Designing a minibinder against a YdaT toxin domain

A tyrosine stands out from one helix of the target, a bacterial toxin YdaT domain-containing protein from Methylophilaceae. Nearby lie a short loop and helices rich in arginine and glutamate. The binder is a helical miniprotein of 90 residues. Every structure and outcome here is computed, and none is measured.

Target sequence: MRKNSQTLIAALRIAVNTWRRREGWSRESVAQQIADIYHQGSGPVVTGLKFDPPTHDIYQRAHVNADRIFRWLDDETKDTNLLPANVLPYLLAVLPDDLRVQVANALLEPAGLGVRVMALSSDHDLAHALQHVAREGGEAVAAMASLLDGTTPDELQAARQELTESAAAVEAALGIVEAKLVGAGS

Starting binder: SEEEKIEAQIQAELDAIAKKVEEVKKKAPSMSSEERFKAVFQLFKEAHDVAKKYKGKMTDEQMLMSDEMRKQLYDVNPAAGAAALKQYGQ

Backbone model:
Amino acid sequence: MRKNSQTLIAALRIAVNTWRRREGWSRESVAQQIADIYHQGSGPVVTGLKFDPPTHDIYQRAHVNADRIFRWLDDETKDTNLLPANVLPYLLAVLPDDLRVQVANALLEPAGLGVRVMALSSDHDLAHALQHVAREGGEAVAAMASLLDGTTPDELQAARQELTESAAAVEAALGIVEAKLVGAGS
Amino acid sequence: SEEEKIEAQIQAELDAIAKKVEEVKKKAPSMSSEERFKAVFQLFKEAHDVAKKYKGKMTDEQMLMSDEMRKQLYDVNPAAGAAALKQYGQ
């Protein structure tokens, strides 16, 4: 059953552990943050699952929730109690933008989709976006041109990478333009 | 390397706390409730301070060691654990 590629659960586990290492948080502190987001977003109503264990002790509650959450993310030693699908959006919501995008792309890549975080516009963002589109577009064109003489696996992989990066650059630039259009309409 | 030096420094600080945790666990049956609370709460603070001082620099193994020490401290004095989480669980 184990594939040679990363599972969604493994990607999410890595992201959560990276996040808590960056912040210097215990498992209990991470669980408290996740439970807070989950309850603020009406998670119990949406999923039918509650994080609030039957204790009045804030540490014991956080500890029980941490055990539950980190067991959900452990597909290496057990696979009978993995993360419920309807809880996934709340774990994504707690993550910093870069880690959230990383996990969302791990989820969507098998379906041929991807996501990015929209950048807020500024004068410097527009100039950088122009340079980025021009560079990535040129690299994508060059990669596609190399396929005209034949398609090796390495050339196809390079073309996929360059086209993906070019599309991301265009989407970032579009986001900046759209933000400026909203500002101009006010 | 600088990274190896920082990792060793973190490990030394965690080992020192772990030694104190073991001493408190051994002495806990003979301590008053107030003595246990103070000793345990102080060690929670020390573990928190190491984690904050070295944000982003602790290995996964070091993070797990810190987690285990906090669980052991909670088992010695649950009230101190609850207080520490409330005060330092940012």

That tyrosine is the target's Tyr59. Each variant makes one or more swaps in the binder and is compared with the incumbent, the best design so far.

1. What does F44Y do in the binder's second helix? Prediction: the variant ranks far worse. Phe44 rests against the target's Tyr59, but with tyrosine in its place the binder has no reliable docking position. The only addition is a hydroxyl, which may be awkward in these surroundings, though the contacts do not establish a cause.

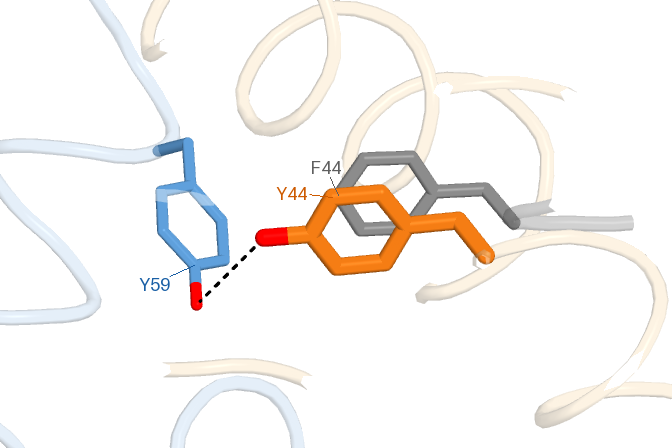
F44Y beside the target's Tyr59, with the old side chain gray, the new one orange and target residues blue. Dashes in these pictures mark polar contacts in a single prediction; a bond that most other predictions lack is treated as absent in the text.

2. How does R70S fare in the third helix? Prediction: binding is weaker. Arg70 lies against the target's Ser26, and the serine variant cannot be placed with confidence. Serine is short and a poorer helix former, so the cost could come from lost bulk or a less stable helix. The starting design remains the incumbent.

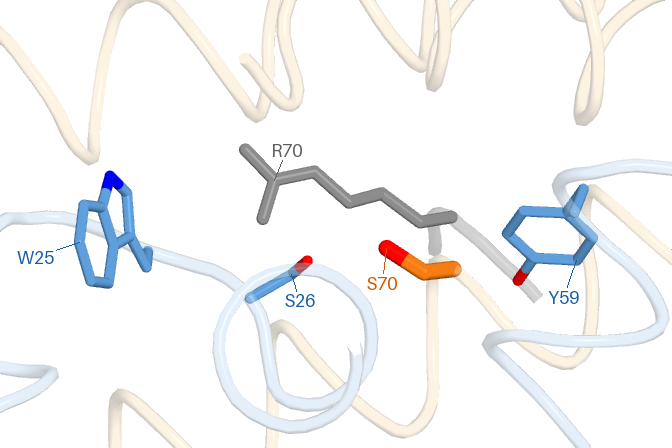
R70S with the target's Trp25, Ser26 and Tyr59.

3. What follows from Q90K at the binder's C-terminus? Prediction: affinity is lower. Gln90 only grazes the target's Trp25 and Gln33, yet with lysine there the docking becomes uncertain. The swap adds a positive charge, but such faint contacts do not explain the result.

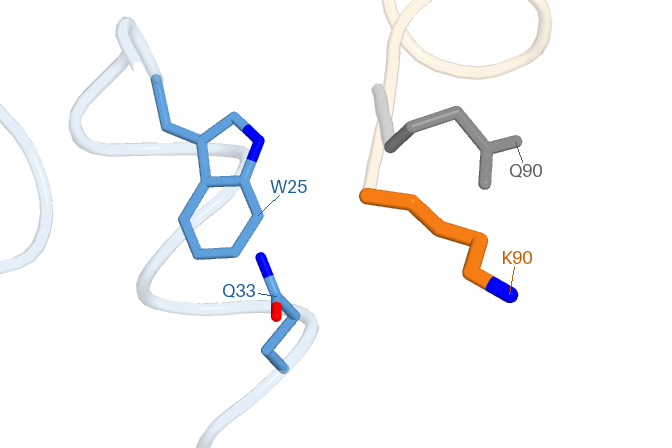
Q90K near the target's Trp25 and Gln33.

4. And L64K+P78D+L85N, across the third and fourth helices? Prediction: the modelled interface deteriorates sharply. Leu64 and Pro78 merely brush the target's Arg20 and Asp57, respectively, while Leu85 sits against its Ile58 and Tyr59. The variant has no dependable bound arrangement. A polar asparagine seems ill suited to that hydrophobic patch, and the other swaps put like charges near each other, so any of them could contribute.

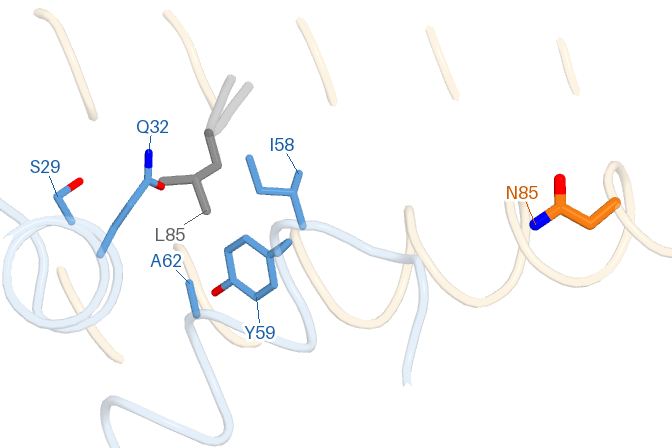
L85N, laid onto the earlier design's pose, with the target's Ser29, Ile58, Tyr59 and Ala62.

5. Where does K55H+R70T+Q90D leave the design? Prediction: it ranks far below the incumbent, and its placement is unresolved. Lys55, in the loop after the second helix, runs alongside the target's Arg22 and Glu23, and histidine lacks its reach and steady charge. The residues that meet the target's Ser26 and Trp25 change too, so the loss cannot be pinned on one swap.

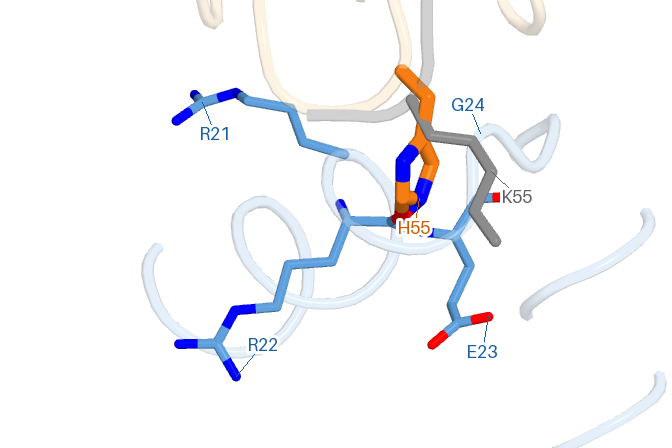
K55H with the target's Arg21, Arg22, Glu23 and Gly24.

6. What comes of M63Y, early in the third helix? Prediction: binding is much weaker. Met63 nestles against the target's Arg20, whereas the tyrosine variant finds no convincing fit. Methionine is flexible and can mould itself to an arginine side chain, which a broad, rigid ring may be unable to do here.

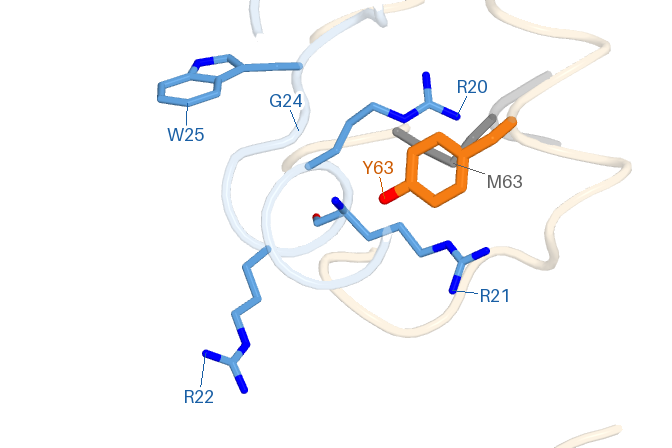
M63Y with the target's Arg20, Arg21, Gly24 and Trp25.

7. How does M58E+D67S+R70I compare? Prediction: affinity is far lower. In the incumbent, the backbone of Met58 hydrogen-bonds to the target's Arg21, and Arg70 meets its Ser26. Asp67 forms a salt bridge with the target's Arg20 and a hydrogen bond to the backbone of its Arg27, despite the like charge of its Glu28 close by. The variant has no trustworthy pose. Serine cannot keep that salt bridge, a plausible cost, but the swap is not tested alone.

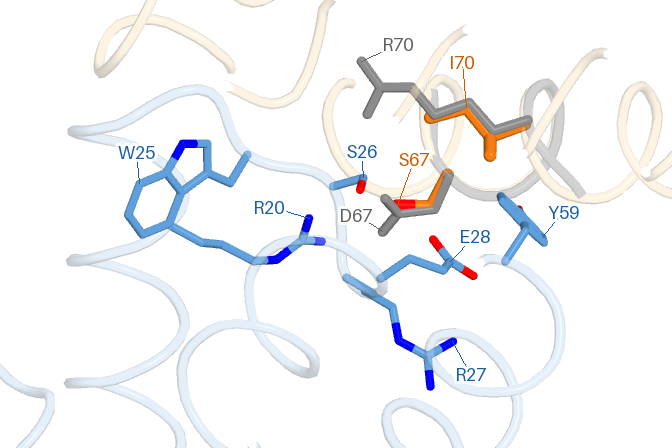
D67S and R70I, laid onto the earlier design's pose, with the target's Arg20, Ser26, Arg27 and Glu28.

8. What happens with Q9E+L64D+P78F? Prediction: the ranking drops steeply, and the docking is again uncertain. Gln9, in the first helix, has no lasting contact with the target, while Leu64 and Pro78 only skim its Arg20 and Asp57. These contacts offer little explanation. Aspartate within a helix, or the loss of proline near the start of one, might disturb the binder's own shape.

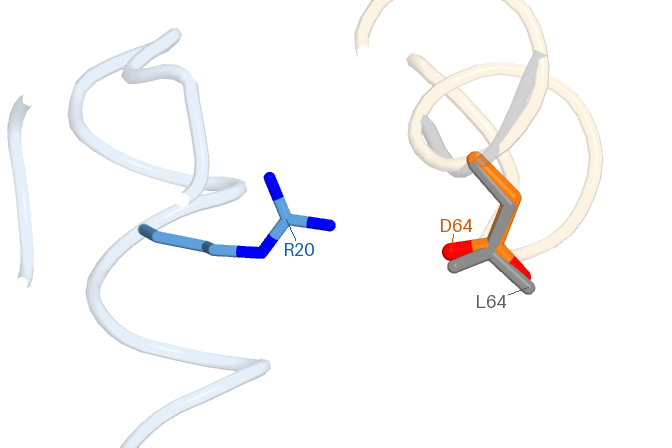
L64D, laid onto the earlier design's pose, near the target's Arg20.

9. What about A51H+D67G+R70Q, in the second and third helices? Prediction: the modelled interface deteriorates badly, leaving no clear binding mode. Ala51, lightly in touch with the target's Gly24, becomes much larger, and Arg70 loses its charge beside the target's Ser26. Glycine removes the carboxylate that Asp67 offers to the target's Arg20 and Arg27, and may also loosen the helix. These effects cannot be separated.

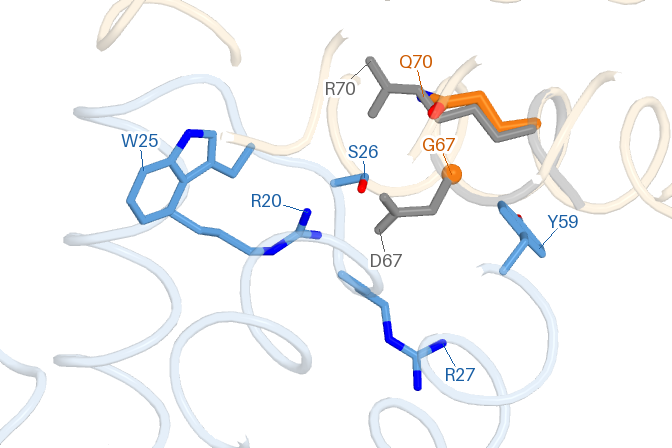
D67G and R70Q, laid onto the earlier design's pose, with the target's Arg20, Ser26 and Arg27.

10. How does the binder respond to K55R+D67P+G81S? Prediction: binding is far weaker, with no settled position on the target. Arginine keeps the charge that Lys55 holds beside the target's Arg22 and Glu23, and serine adds a little bulk where Gly81 grazes its Tyr59. Proline is the likeliest culprit, since it removes the salt bridge to the target's Arg20 and tends to break helices, though that is only an inference.

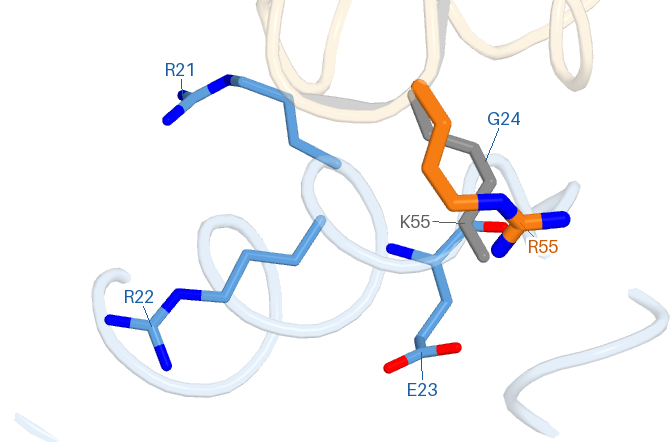
K55R, laid onto the earlier design's pose, with the target's Arg21, Arg22 and Glu23.

11. What does L85F do in the fourth helix? Prediction: the modelled interface improves greatly. Leu85 reaches the target's Ile58 and Tyr59; Phe85 keeps those partners and also meets its Glu28, Ser29 and Ala62. The larger ring appears to fill a recess between two target helices more completely. Elsewhere, the binder's Lys71 settles against the target's Tyr59, while Met58 loses its hydrogen bond to the target's Arg21 and Arg70 eases away from its Ser26. This variant becomes the incumbent, carrying L85F forward.

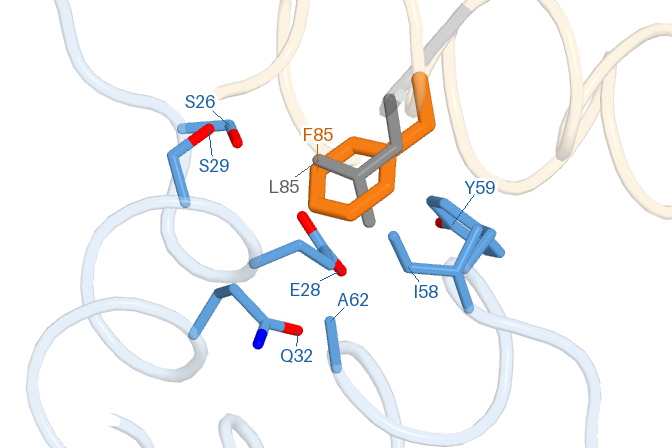
L85F with the target's Glu28, Ser29, Ile58, Tyr59 and Ala62.

12. What is the effect of D75K in the third helix? Prediction: affinity is lower. Neither residue makes a sustained contact with the target, but the binder's Lys71 slips off the target's Tyr59. Positions 71 and 75 are a helical turn apart, so Asp75 may steady Lys71 where a second lysine would repel it. The incumbent keeps its aspartate.

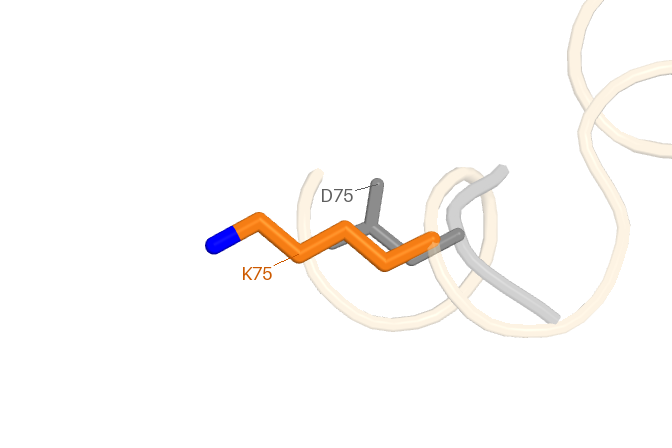
D75K, with no target residue close enough to be drawn.

13. How does F44Y+A51G+R70I fare? Prediction: the variant ranks better. Tyr44 gives up the contact Phe44 makes with the target's Tyr59, Gly51 has less contact with its Gly24 than alanine does, and Ile70, like the arginine, only brushes its Ser26 and Tyr59. The binder's Met63 also leaves the target's Gly24, while Met58 regains its backbone hydrogen bond to the target's Arg21. A small reseating of the binder might explain the gain, but no single swap can be credited. F44Y and R70I both appear in earlier variants that rank far worse, so context matters. All three swaps join L85F in the new incumbent.

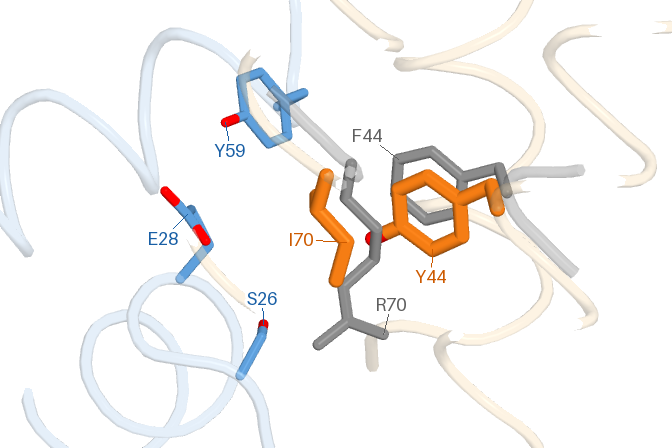
R70I and F44Y with the target's Ser26, Glu28 and Tyr59.

14. Where does G56W+M63Y+D67H land? Prediction: binding is much weaker, and the complex cannot be modelled with assurance. In the incumbent, Gly56 makes a backbone-to-backbone hydrogen bond with the target's Arg21, Met63 lies along its Arg20 and Arg21, and Asp67 pairs with its Arg20. The swaps put bulky rings all along this stretch and remove the acid. M63Y is costly alone in the starting design, but its share here is unknown.

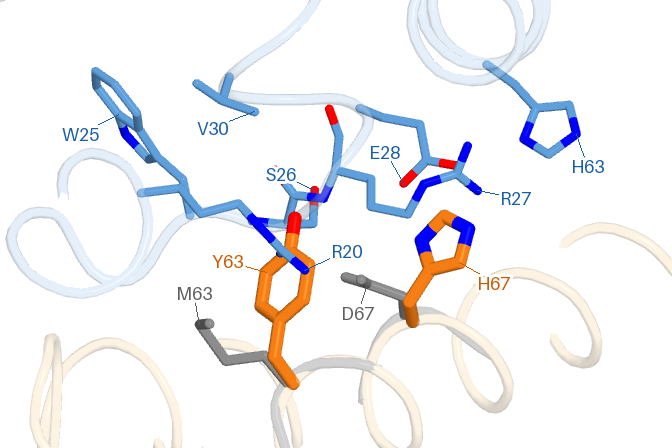
M63Y and D67H, laid onto the earlier design's pose, with the target's Arg20, Trp25, Arg27 and Glu28.

15. What results from M63L+Y74N+G89F? Prediction: affinity is far lower, with no credible docking. Branched leucine replaces the methionine beside the target's Arg20 and Arg21. Tyr74 hydrogen-bonds to the target's Asp57 and leans on its Tyr59, a double role that asparagine is probably too short to fill. Gly89 makes a backbone hydrogen bond to the target's Ser29, which phenylalanine might crowd. Any of these could be responsible.

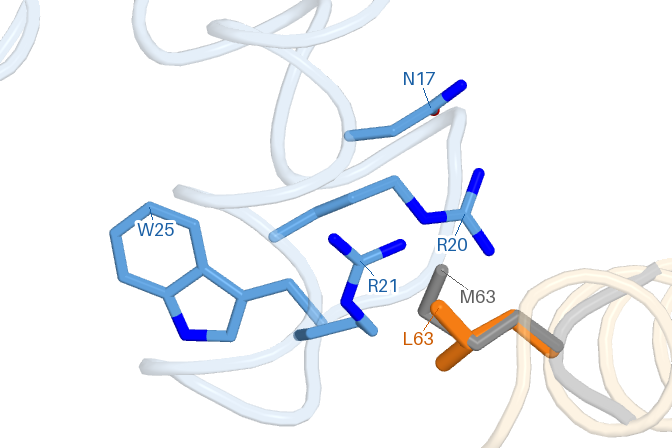
M63L with the target's Asn17, Arg20, Arg21 and Trp25.

16. And G51A+G56E+I70R, which restores two starting residues and alters a loop glycine? Prediction: it ranks worse than the incumbent. Ala51 closes on the target's Gly24, Arg70 returns to its Ser26, and Glu56 keeps the backbone bond to its Arg21 while adding side-chain contact. The binder's Tyr44 and Lys52 also pick up the target's Tyr59 and Gly24, respectively. More contact need not mean a better design, and these gains do not explain the drop. The incumbent stands.

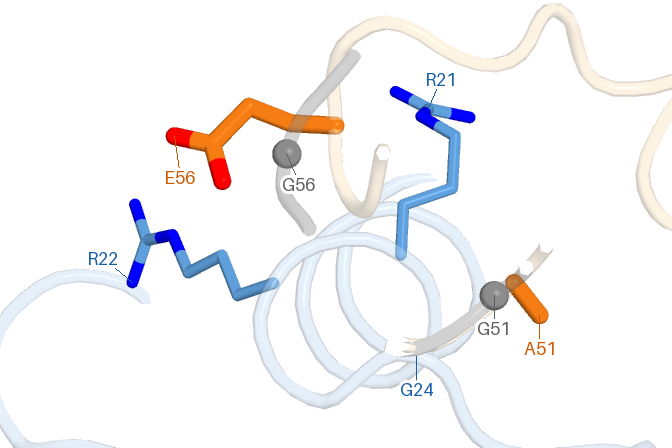
G56E and G51A with the target's Arg21, Arg22 and Gly24.

17. What does K71S do in the third helix? Prediction: the modelled interface deteriorates severely. Lys71 stretches across the target's Tyr59 and His63, whereas serine only just reaches the histidine. A new contact between the binder's Met63 and the target's Asn17 does not compensate. Lysine's long hydrocarbon stem probably covers these rings in a way serine cannot, and the swap is not kept.

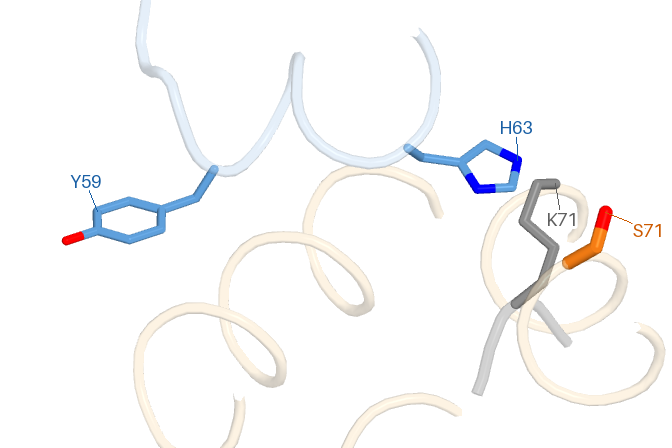
K71S with the target's Tyr59 and His63.

18. How does M58I fare in the loop before the third helix? Prediction: binding is weaker. Both residues make the same backbone hydrogen bond to the target's Arg21, so the contacts leave this unexplained. Isoleucine branches close to the backbone and may suit the loop's shape less well. Met58 stays.

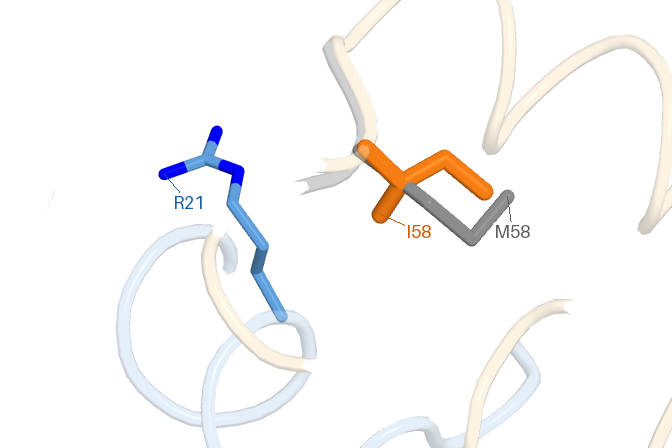
M58I beside the target's Arg21.

The best design is variant 13, which carries F44Y+A51G+R70I+L85F. It ranks far better than the start, and its interface is predicted with confidence.

Final binder: SEEEKIEAQIQAELDAIAKKVEEVKKKAPSMSSEERFKAVFQLYKEAHDVGKKYKGKMTDEQMLMSDEMIKQLYDVNPAAGAAAFKQYGQ

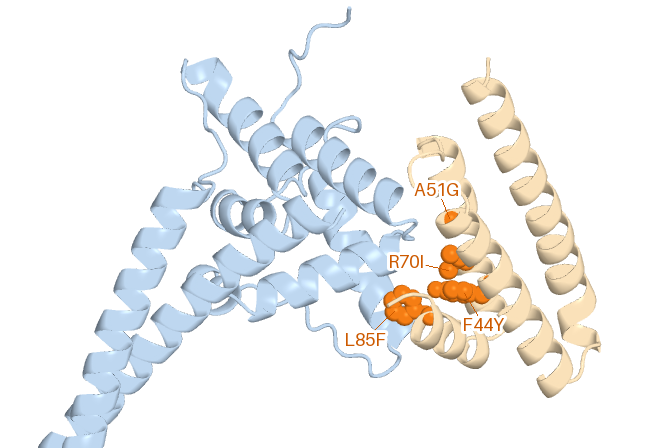
The final complex, with the target pale blue, the binder pale orange and side chains that differ from the start as orange spheres.

What does this target want from a binder? Around its Tyr59, the predictions favor generous packing. The clearest case is an aromatic ring at binder position 85, reaching the target's Glu28, Ser29, Ile58, Tyr59 and Ala62. They also favor a long side chain such as lysine at 71, across the target's Tyr59 and His63, with aspartate rather than lysine at 75. The binder's Tyr74 supplies a ring and a hydrogen bond at the target's Asp57, and Gly89 bonds through its backbone to the target's Ser29, though neither is tested alone.

At the target's Arg20 and Arg21, the favored design offers a flexible methionine at 63, salt bridges from Asp67 and Asp60, and backbone hydrogen bonds from Gly56 and Met58, with Lys52 and Lys55 beside the target's Glu23. Every variant replacing Asp67 ranks far worse, though always with other swaps, and Asp60 is never varied. The binder's Tyr44, Gly51 and Ile70 are supported only as a set, alongside Phe85. The predictions argue against tyrosine at 63, serine at 70 or 71, isoleucine at 58 and lysine at 90, and against assuming that a residue with little target contact is free to change.